The target is the gamma-soluble NSF attachment protein.

Target sequence: MPDHQIAAMEPDPIAVGASSSPARASELYRECGRPQPASDALAKGASALEEKSPEEAIKMYDEACSVLEEDGKEQMAFDLYHAAAALYIKMVKYSDAGALFLRLGSAADKCNAINSQCKAYLSAIIIYLYTHDF

Starting minibinder sequence: GSDDFFESIYKMFKKKLKEKLKDSSEEEALEALIKSIDDIFDELKKEIRKELKRNGFSPGQIDSFISDLDDQFSWLIDIIRSAEKKRKKKK

The two are predicted to dock like this:
């Protein structure tokens, strides 16, 4: 039987083996050429770590964004940028949040996503004004 | 490019905010800052509508775009408010 039929009937072995280690799941998905599941695993891991280990959660969000950006899927990373920026704000790291919004604006520019670009730059402006960065 | 637009908006906000804060007292800083940014944001929305109309966008498209900006602004301000309340309560 063709591989198509076998793959459709079997559970995803990466998802089964990844239940306790988002980083390992992400590595396996990337090795299989599946960047979107890899990014999803990192994002879920980051969300779970926000309270206990916010610095590690930030690193996981950044890696999730990079996985998608390297695959040319920048628009799929927009929500991850927002989650990471929100976490930086909750950590009272406003300058880092502002920088992340500028990075999001640049990514949106590459995608010609004018609405997202405008929202990102507006958010960066508000953050910088709030920090009195005149 | 888009950098020129960003710089123009930033300079406009900075100038208007600086003027409003000259008269503010210290204890009202957060809410006064939010109020001032909100007022300037209202003026910015009027200019964005004008520019979108000049570029041929329909009224429905313009309303949707402005609504998205409103949602982003409210989301961001809410997070900042919450973070500042936690920081002040630690003292």
């Amino acid at each position: 039987m063709p591989d198509h039929q076998i793959a459709a009937m079997e559970p995803d072995p990466i998802a089964v083996g990844a239940s306790s280690s988002p980083a390992r799941a992400s590595e396996l998905y990337r090795e299989c050429g599946r960047p979107q599941p890899a990014s999803d695993a990192l994002a879920k891991g980051a969300s779970a770590l926000e309270e206990k280990s916010p610095e590690e959660a930030i690193k996981m969000y950044d890696e999730a964004c990079s996985v998608l950006e390297e695959d040319g899927k920048e628009q799929m990373a927009f929500d991850l940028y927002h989650a990471a920026a929100a976490l930086y704000i909750k950590m009272v790291k406003y300058s880092d949040a502002g920088a992340l919004f500028l990075r999001l604006g640049s990514a949106a520019d590459k995608c010609n996503a004018i609405n997202s670009q405008c929202k990102a730059y507006l958010s960066a402006i508000i953050i910088y004004l709030y920090t009195h960065d005149f | 490019g888009s950098d020129d637009f960003f710089e123009s908006i930033y300079k406009m906000f900075k100038k208007k905010l600086k003027e409003k804060l000259k008269d503010s007292s210290e204890e009202e800083a957060l809410e006064a800052l939010i109020k001032s940014i909100d007022d300037i944001f209202d003026e910015l929305k009027k200019e964005i509508r004008k520019e979108l109309k000049r570029n041929g966008f329909s009224p429905g498209q313009i309303d949707s775009f402005i609504s998205d900006l409103d949602d982003q602004f409210s989301w961001l301000i809410d997070i900042i408010r919450s973070a500042e309340k936690k920081r002040k309560k630690k003292k």

All structures and binding effects described here are computed estimates, and experiments would be needed to confirm them.

Round 1 mutates lysine 14 to leucine and isoleucine 80 to threonine. Introduced into the starting binder, our first parent, the pair is a large setback for predicted binding. In the parent, Lys14 lies against target Phe134 and hydrogen-bonds to its backbone, while Ile80 meets target Ile127 and Tyr130. The variant cannot be placed reliably on the target. Losing a hydrogen-bond donor or making a hydrophobic contact more polar could each be responsible.

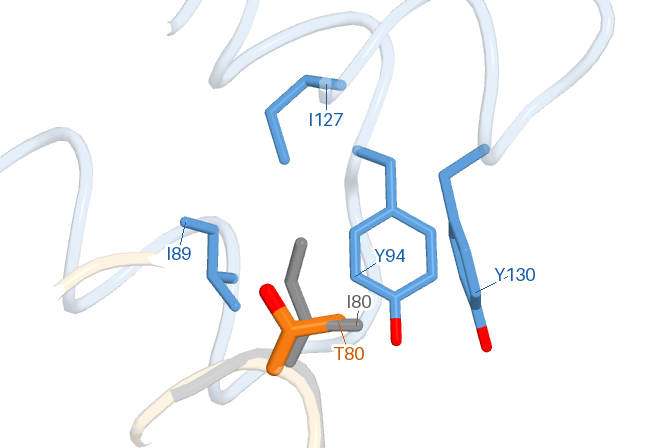
Binder isoleucine 80 to threonine near target Ile127 and Tyr130, with the old side chain gray, the new one orange and target residues blue. Throughout, dashed lines are the polar contacts of just the one model drawn; the text follows the consensus of the predictions, so the two can differ.

Round 2 takes lysine 14 to arginine and glutamine 72 to leucine, which seems to hurt modelled binding badly. The parent's Gln72 hydrogen-bonds to target His82 and Ser123 and rests against Lys119. No dependable complex emerges for the variant. Arginine keeps the positive charge, whereas a leucine side chain cannot hydrogen-bond, so position 72 is the likelier cause.

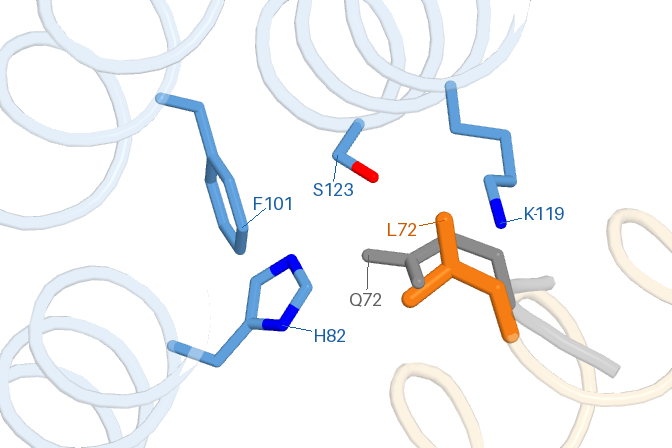
Binder glutamine 72 to leucine, with target His82, Lys119 and Ser123.

In round 3, the expectation is that tyrosine 10 to glutamate with glutamine 72 to threonine greatly weakens binding. Binder Tyr10 covers target Ile125 and Leu129 and bonds to the backbone of Asp133; the variant's placement is uncertain. Glutamate probably suits that greasy patch poorly, and threonine may be too short to reach glutamine's partners.

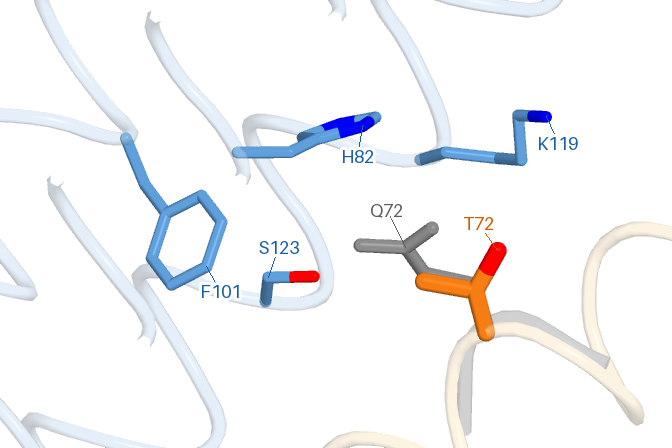
Binder glutamine 72 to threonine, with target His82, Lys119 and Ser123.

Round 4 brings in phenylalanine 41 to tyrosine and glutamate 84 to arginine, a setback for computed binding. Either ring at binder position 41 touches target Leu122. Binder Glu84 hydrogen-bonds to target Tyr94 and Tyr130, but arginine merely leans on Tyr130. A carboxylate accepts hydrogen bonds from tyrosine hydroxyls well, so its loss is a plausible explanation, although the mutations are not tested separately.

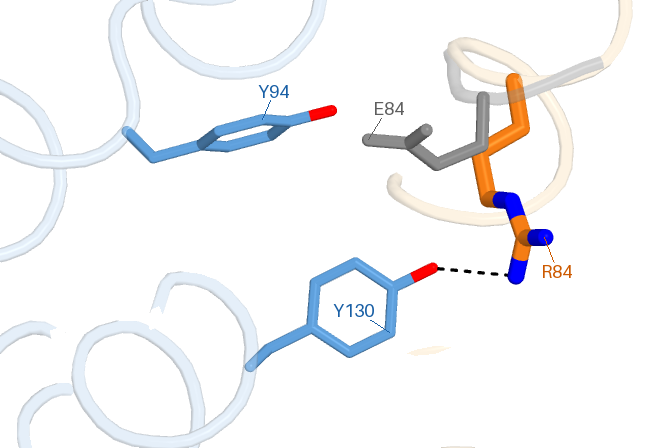
Binder glutamate 84 to arginine beside target Tyr94 and Tyr130.

Round 5, isoleucine 77 to leucine, seems binding-neutral in the prediction. Both side chains only graze target Ile126, so exchanging these similar residues presumably changes little. The parent is kept.

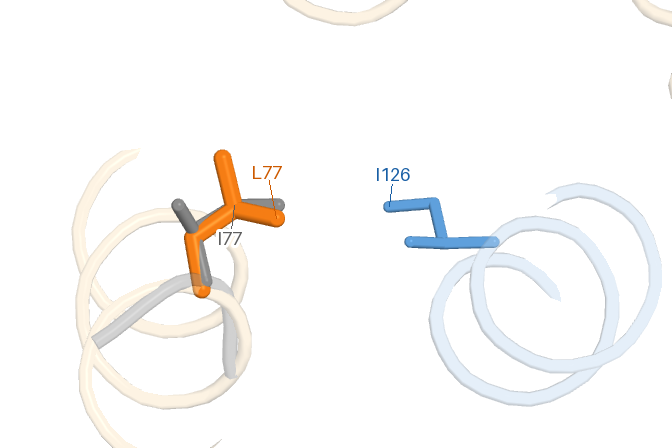
Binder isoleucine 77 to leucine near target Ile126.

For round 6, the prediction is that tryptophan 75 to threonine sharply weakens binding. From the binder's third helix, Trp75 spreads across target His82, Ala86 and Phe101. With threonine, no trustworthy bound arrangement is found. This single mutation points to the broad indole ring as an anchor, covering a surface that a small polar residue probably cannot.

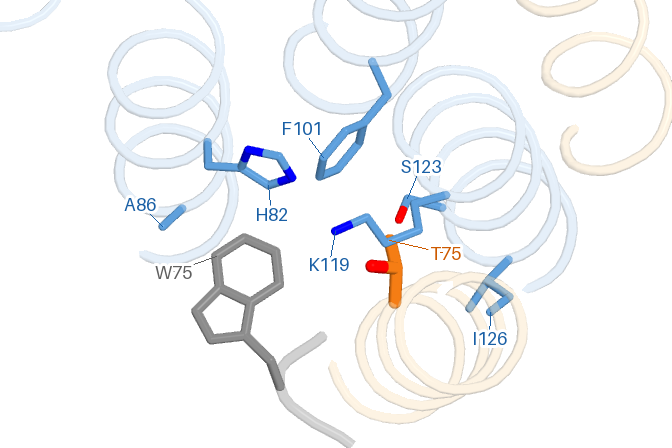
Binder tryptophan 75 to threonine, overlaid on the parent's pose, with target His82, Ala86 and Phe101.

Introduced in round 7, leucine 69 to asparagine is a step back for predicted binding. Binder Leu69 sits against target Cys118 and Lys119, whereas asparagine contacts Leu122 instead. Binder Phe41 also loses target Leu122, and binder Glu84 loses its hydrogen bond to target Tyr130. The polar amide appears to be a poor substitute in this hydrophobic packing.

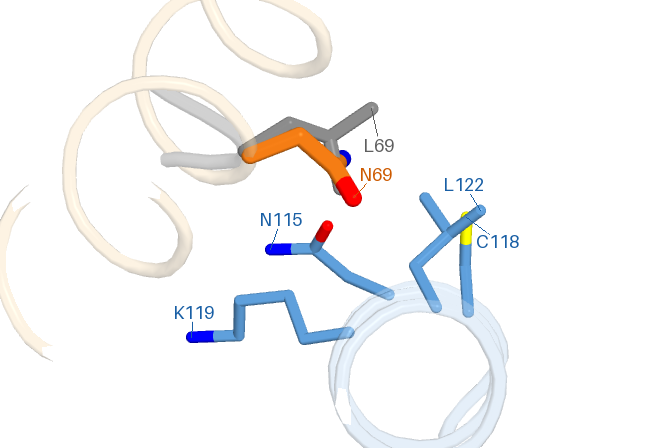
Binder leucine 69 to asparagine among target Cys118, Lys119 and Leu122.

A quick look at round 8, phenylalanine 65 to tyrosine: it seems to hurt computed binding. Both rings contact target Asn115 and Cys118, but binder Leu69 and Glu84 lose their packing against target Lys119 and Tyr130, respectively. The added hydroxyl may shift how the third helix sits, though the local contacts do not explain the result.

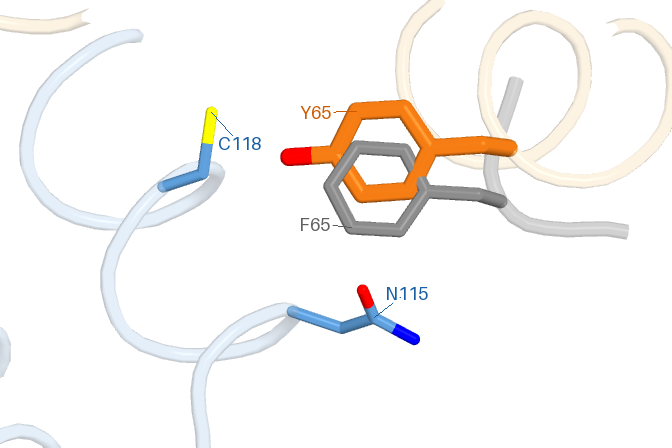
Binder phenylalanine 65 to tyrosine beside target Asn115 and Cys118.

In round 9, leucine 69 to alanine with glutamine 72 to alanine is expected to weaken binding severely. The parent uses these residues to cover target Cys118 and Lys119 and to bond to His82 and Ser123, and the variant has no reliable docked position. Two methyl groups presumably leave this stretch both underfilled and short of hydrogen bonds.

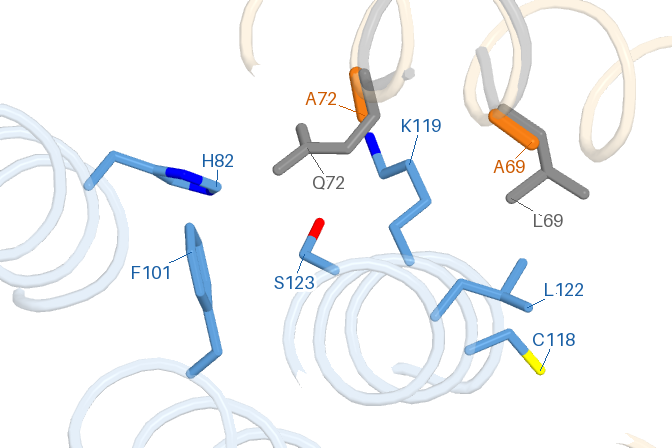
Binder leucine 69 and glutamine 72, each to alanine, with target His82, Cys118, Lys119 and Ser123.

Round 10 introduces phenylalanine 6 to leucine, a neutral change for modelled binding. In the binder's first helix, Phe6 touches target Tyr121 and Ile125; leucine keeps Tyr121 and trades Ile125 for Cys118. Elsewhere, target Tyr130 gains a contact with binder Ile34 and loses its hydrogen bond to binder Glu84. These changes may roughly cancel, and the parent stays.

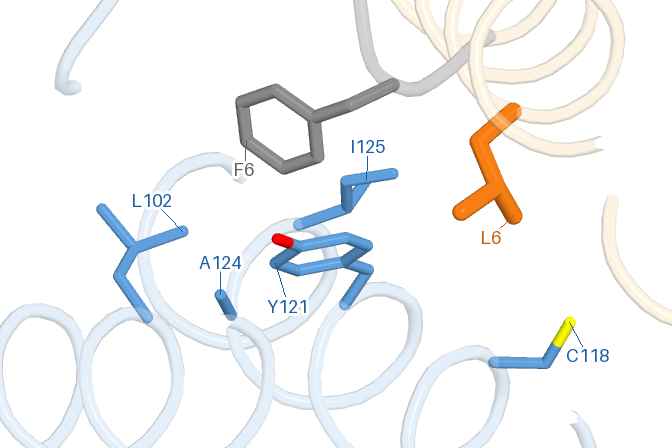
Binder phenylalanine 6 to leucine near target Cys118, Tyr121 and Ile125.

Round 11, phenylalanine 13 to tyrosine, seems to help predicted binding. Either ring, in the first helix, contacts target Leu129, and the hydroxyl shows no bond to the target. Binder Ile37, Ile40 and Leu69 gain contacts with target Tyr130, Leu129 and Leu122, respectively, while binder Tyr10 and Leu76 lose target Ile125 and Ile127. The benefit may therefore come indirectly, through resettled packing. This variant becomes the parent.

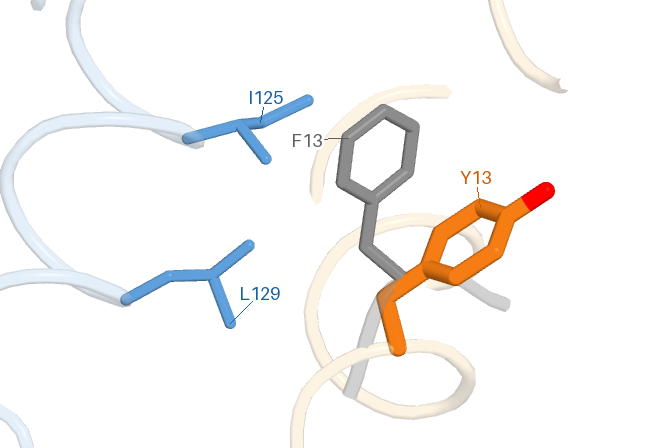
Binder phenylalanine 13 to tyrosine beside target Ile125 and Leu129.

The estimate for round 12 is that leucine 30 to proline strengthens binding. In the binder's second helix, Leu30 rests on target Tyr130, which proline hardly reaches, and binder Ile40 loses target Leu129. These contacts do not account for the gain. Proline restricts the backbone and can be tolerated near the start of a helix, but any benefit from that is conjecture. The mutation is carried forward.

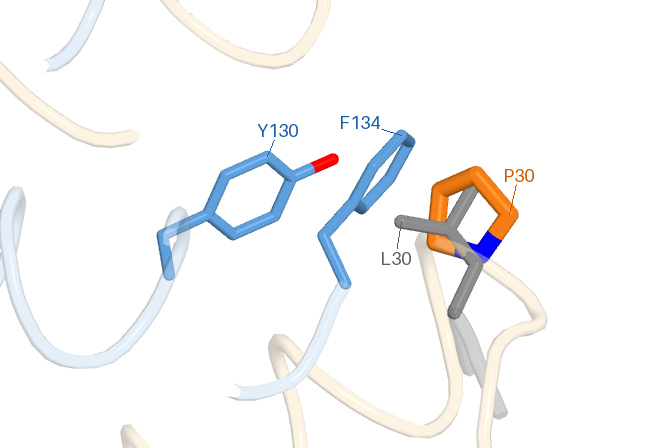
Binder leucine 30 to proline near target Tyr130 and Phe134.

Introduced together in round 13, serine 2 to methionine and phenylalanine 65 to valine are an improvement for computed binding. Binder Ser2 has no lasting partner, whereas the longer, hydrophobic methionine reaches target Ile114. Valine retains the contacts with target Asn115 and Cys118. Binder Asp3 now meets target Asp109 and Tyr121 and hydrogen-bonds to Gln117, while binder Phe6 leaves target Leu102, Ala124 and Tyr128. The start of the first helix may be better seated, but neither mutation can be credited alone. Both enter the parent.

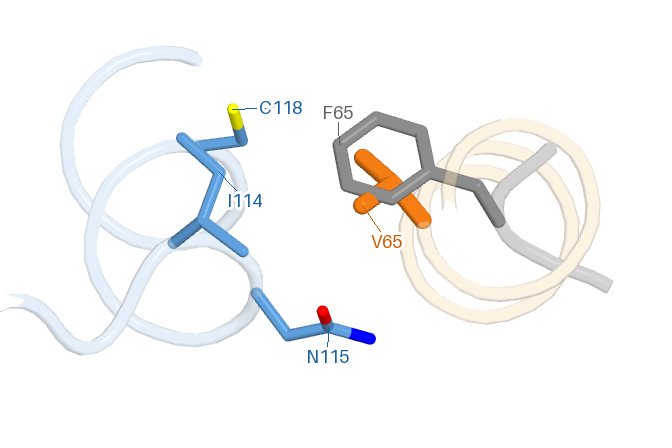
Binder phenylalanine 65 to valine, with target Ile114, Asn115 and Cys118.

Round 14, lysine 14 to arginine, looks neutral for predicted binding. Both long, positive side chains lie against target Phe134, and binder Ile9 gains a contact with target Ile125. The parent keeps lysine. This tolerance suggests that losing binder Gln72 caused the drop in round 2, although the parent has changed since.

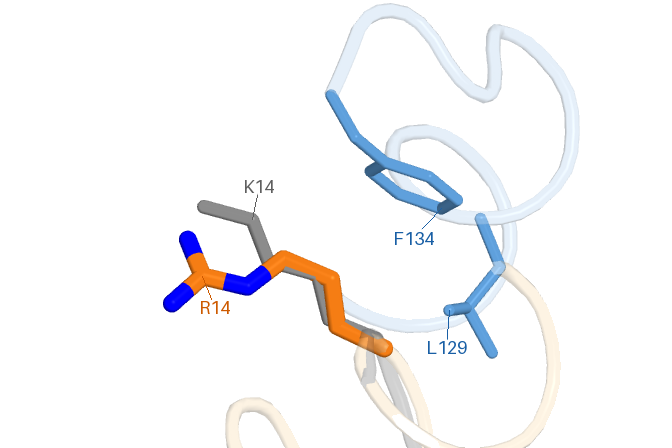
Binder lysine 14 to arginine near target Leu129 and Phe134.

In round 15, the expectation is that serine 64 to threonine leaves binding about unchanged. Binder Ser64 hydrogen-bonds to target Asn115, which threonine only brushes. That bond seems dispensable, perhaps because binder Asp68 also bonds to the same asparagine. Serine is retained.

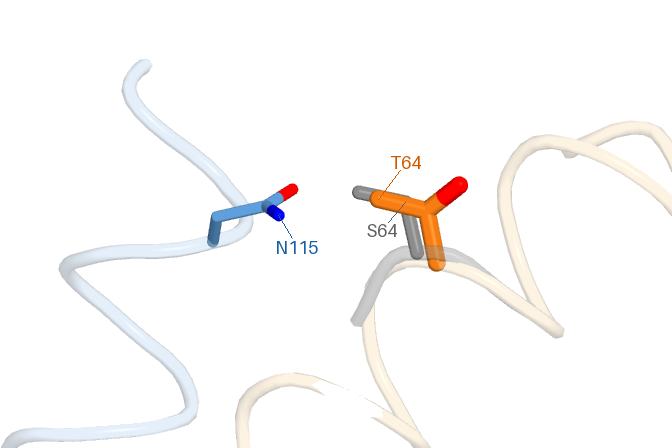
Binder serine 64 to threonine beside target Asn115.

Round 16 combines phenylalanine 6 to leucine with isoleucine 9 to threonine, a setback for modelled binding. Binder Phe6 now spans target Cys118, Tyr121 and Ile125, and leucine keeps only Tyr121. Threonine gives up isoleucine's faint contact with target Ile125, and binder Asp3 loses its contact with target Asp109 and its bond to Gln117. Since leucine was tolerated in round 10, the cause may be the threonine, the altered parent or the combination. Neither mutation is kept.

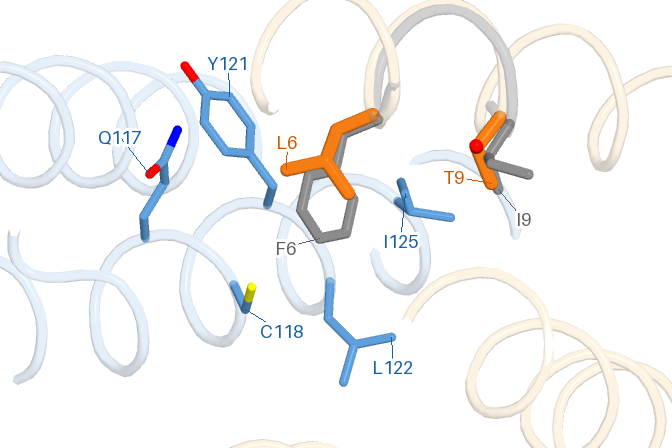
Binder phenylalanine 6 to leucine and isoleucine 9 to threonine, with target Cys118, Tyr121 and Ile125.

Round 17, leucine 76 to alanine with arginine 87 to lysine, seems binding-neutral as computed. Binder Leu76 contacts target Phe101, Ser123 and Ile126, and alanine keeps only Ile126. Lysine, however, settles against target Val92, which arginine only skims, and binder Ile79 gains target Ala86 and Lys90. These gains may offset the lost packing, and the parent is unchanged.

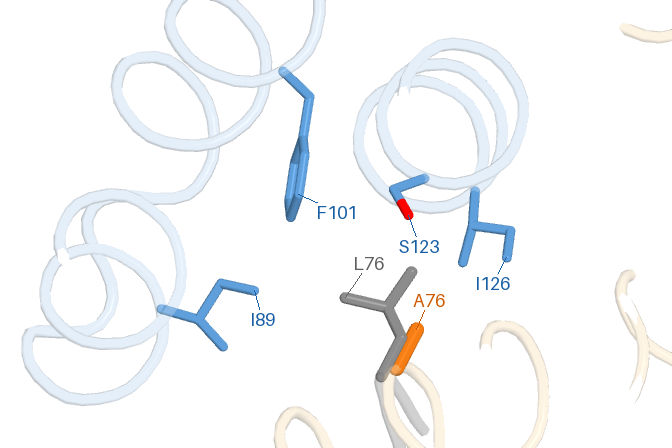
Binder leucine 76 to alanine among target Phe101, Ser123 and Ile126.

The best design is thus the parent from round 13, carrying serine 2 to methionine, phenylalanine 13 to tyrosine, leucine 30 to proline and phenylalanine 65 to valine. Its predicted binding is far better than that of the start, and its interface is modelled with confidence.

Final sequence: GMDDFFESIYKMYKKKLKEKLKDSSEEEAPEALIKSIDDIFDELKKEIRKELKRNGFSPGQIDSVISDLDDQFSWLIDIIRSAEKKRKKKK

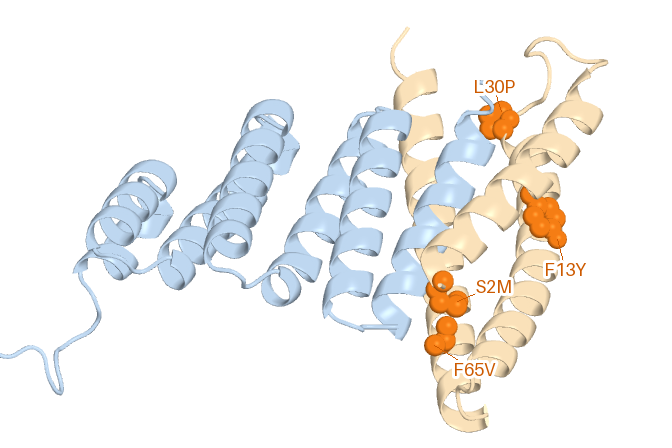
The final complex, with the target pale blue, the binder pale orange and side chains that differ from the start as orange spheres.

For this target, the predictions favor a broad hydrophobic face with a few well-placed polar groups. The clearest single-mutation evidence supports a large aromatic at binder position 75, over target His82, Ala86 and Phe101, and an aliphatic residue at binder position 69, against target Cys118, Lys119 and Leu122. Paired mutations suggest keeping binder Gln72 for target His82 and Ser123, binder Glu84 for target Tyr94 and Tyr130, and the nonpolar surfaces of binder Tyr10 and Ile80.

Within the binder, the predictions also favor Tyr13, Pro30, and Met2 together with Val65, and they tolerate conservative swaps at positions 14, 64 and 77. They argue against tyrosine at 65, against short or nonpolar replacements for Gln72, and against small polar side chains in place of Leu69 or Trp75.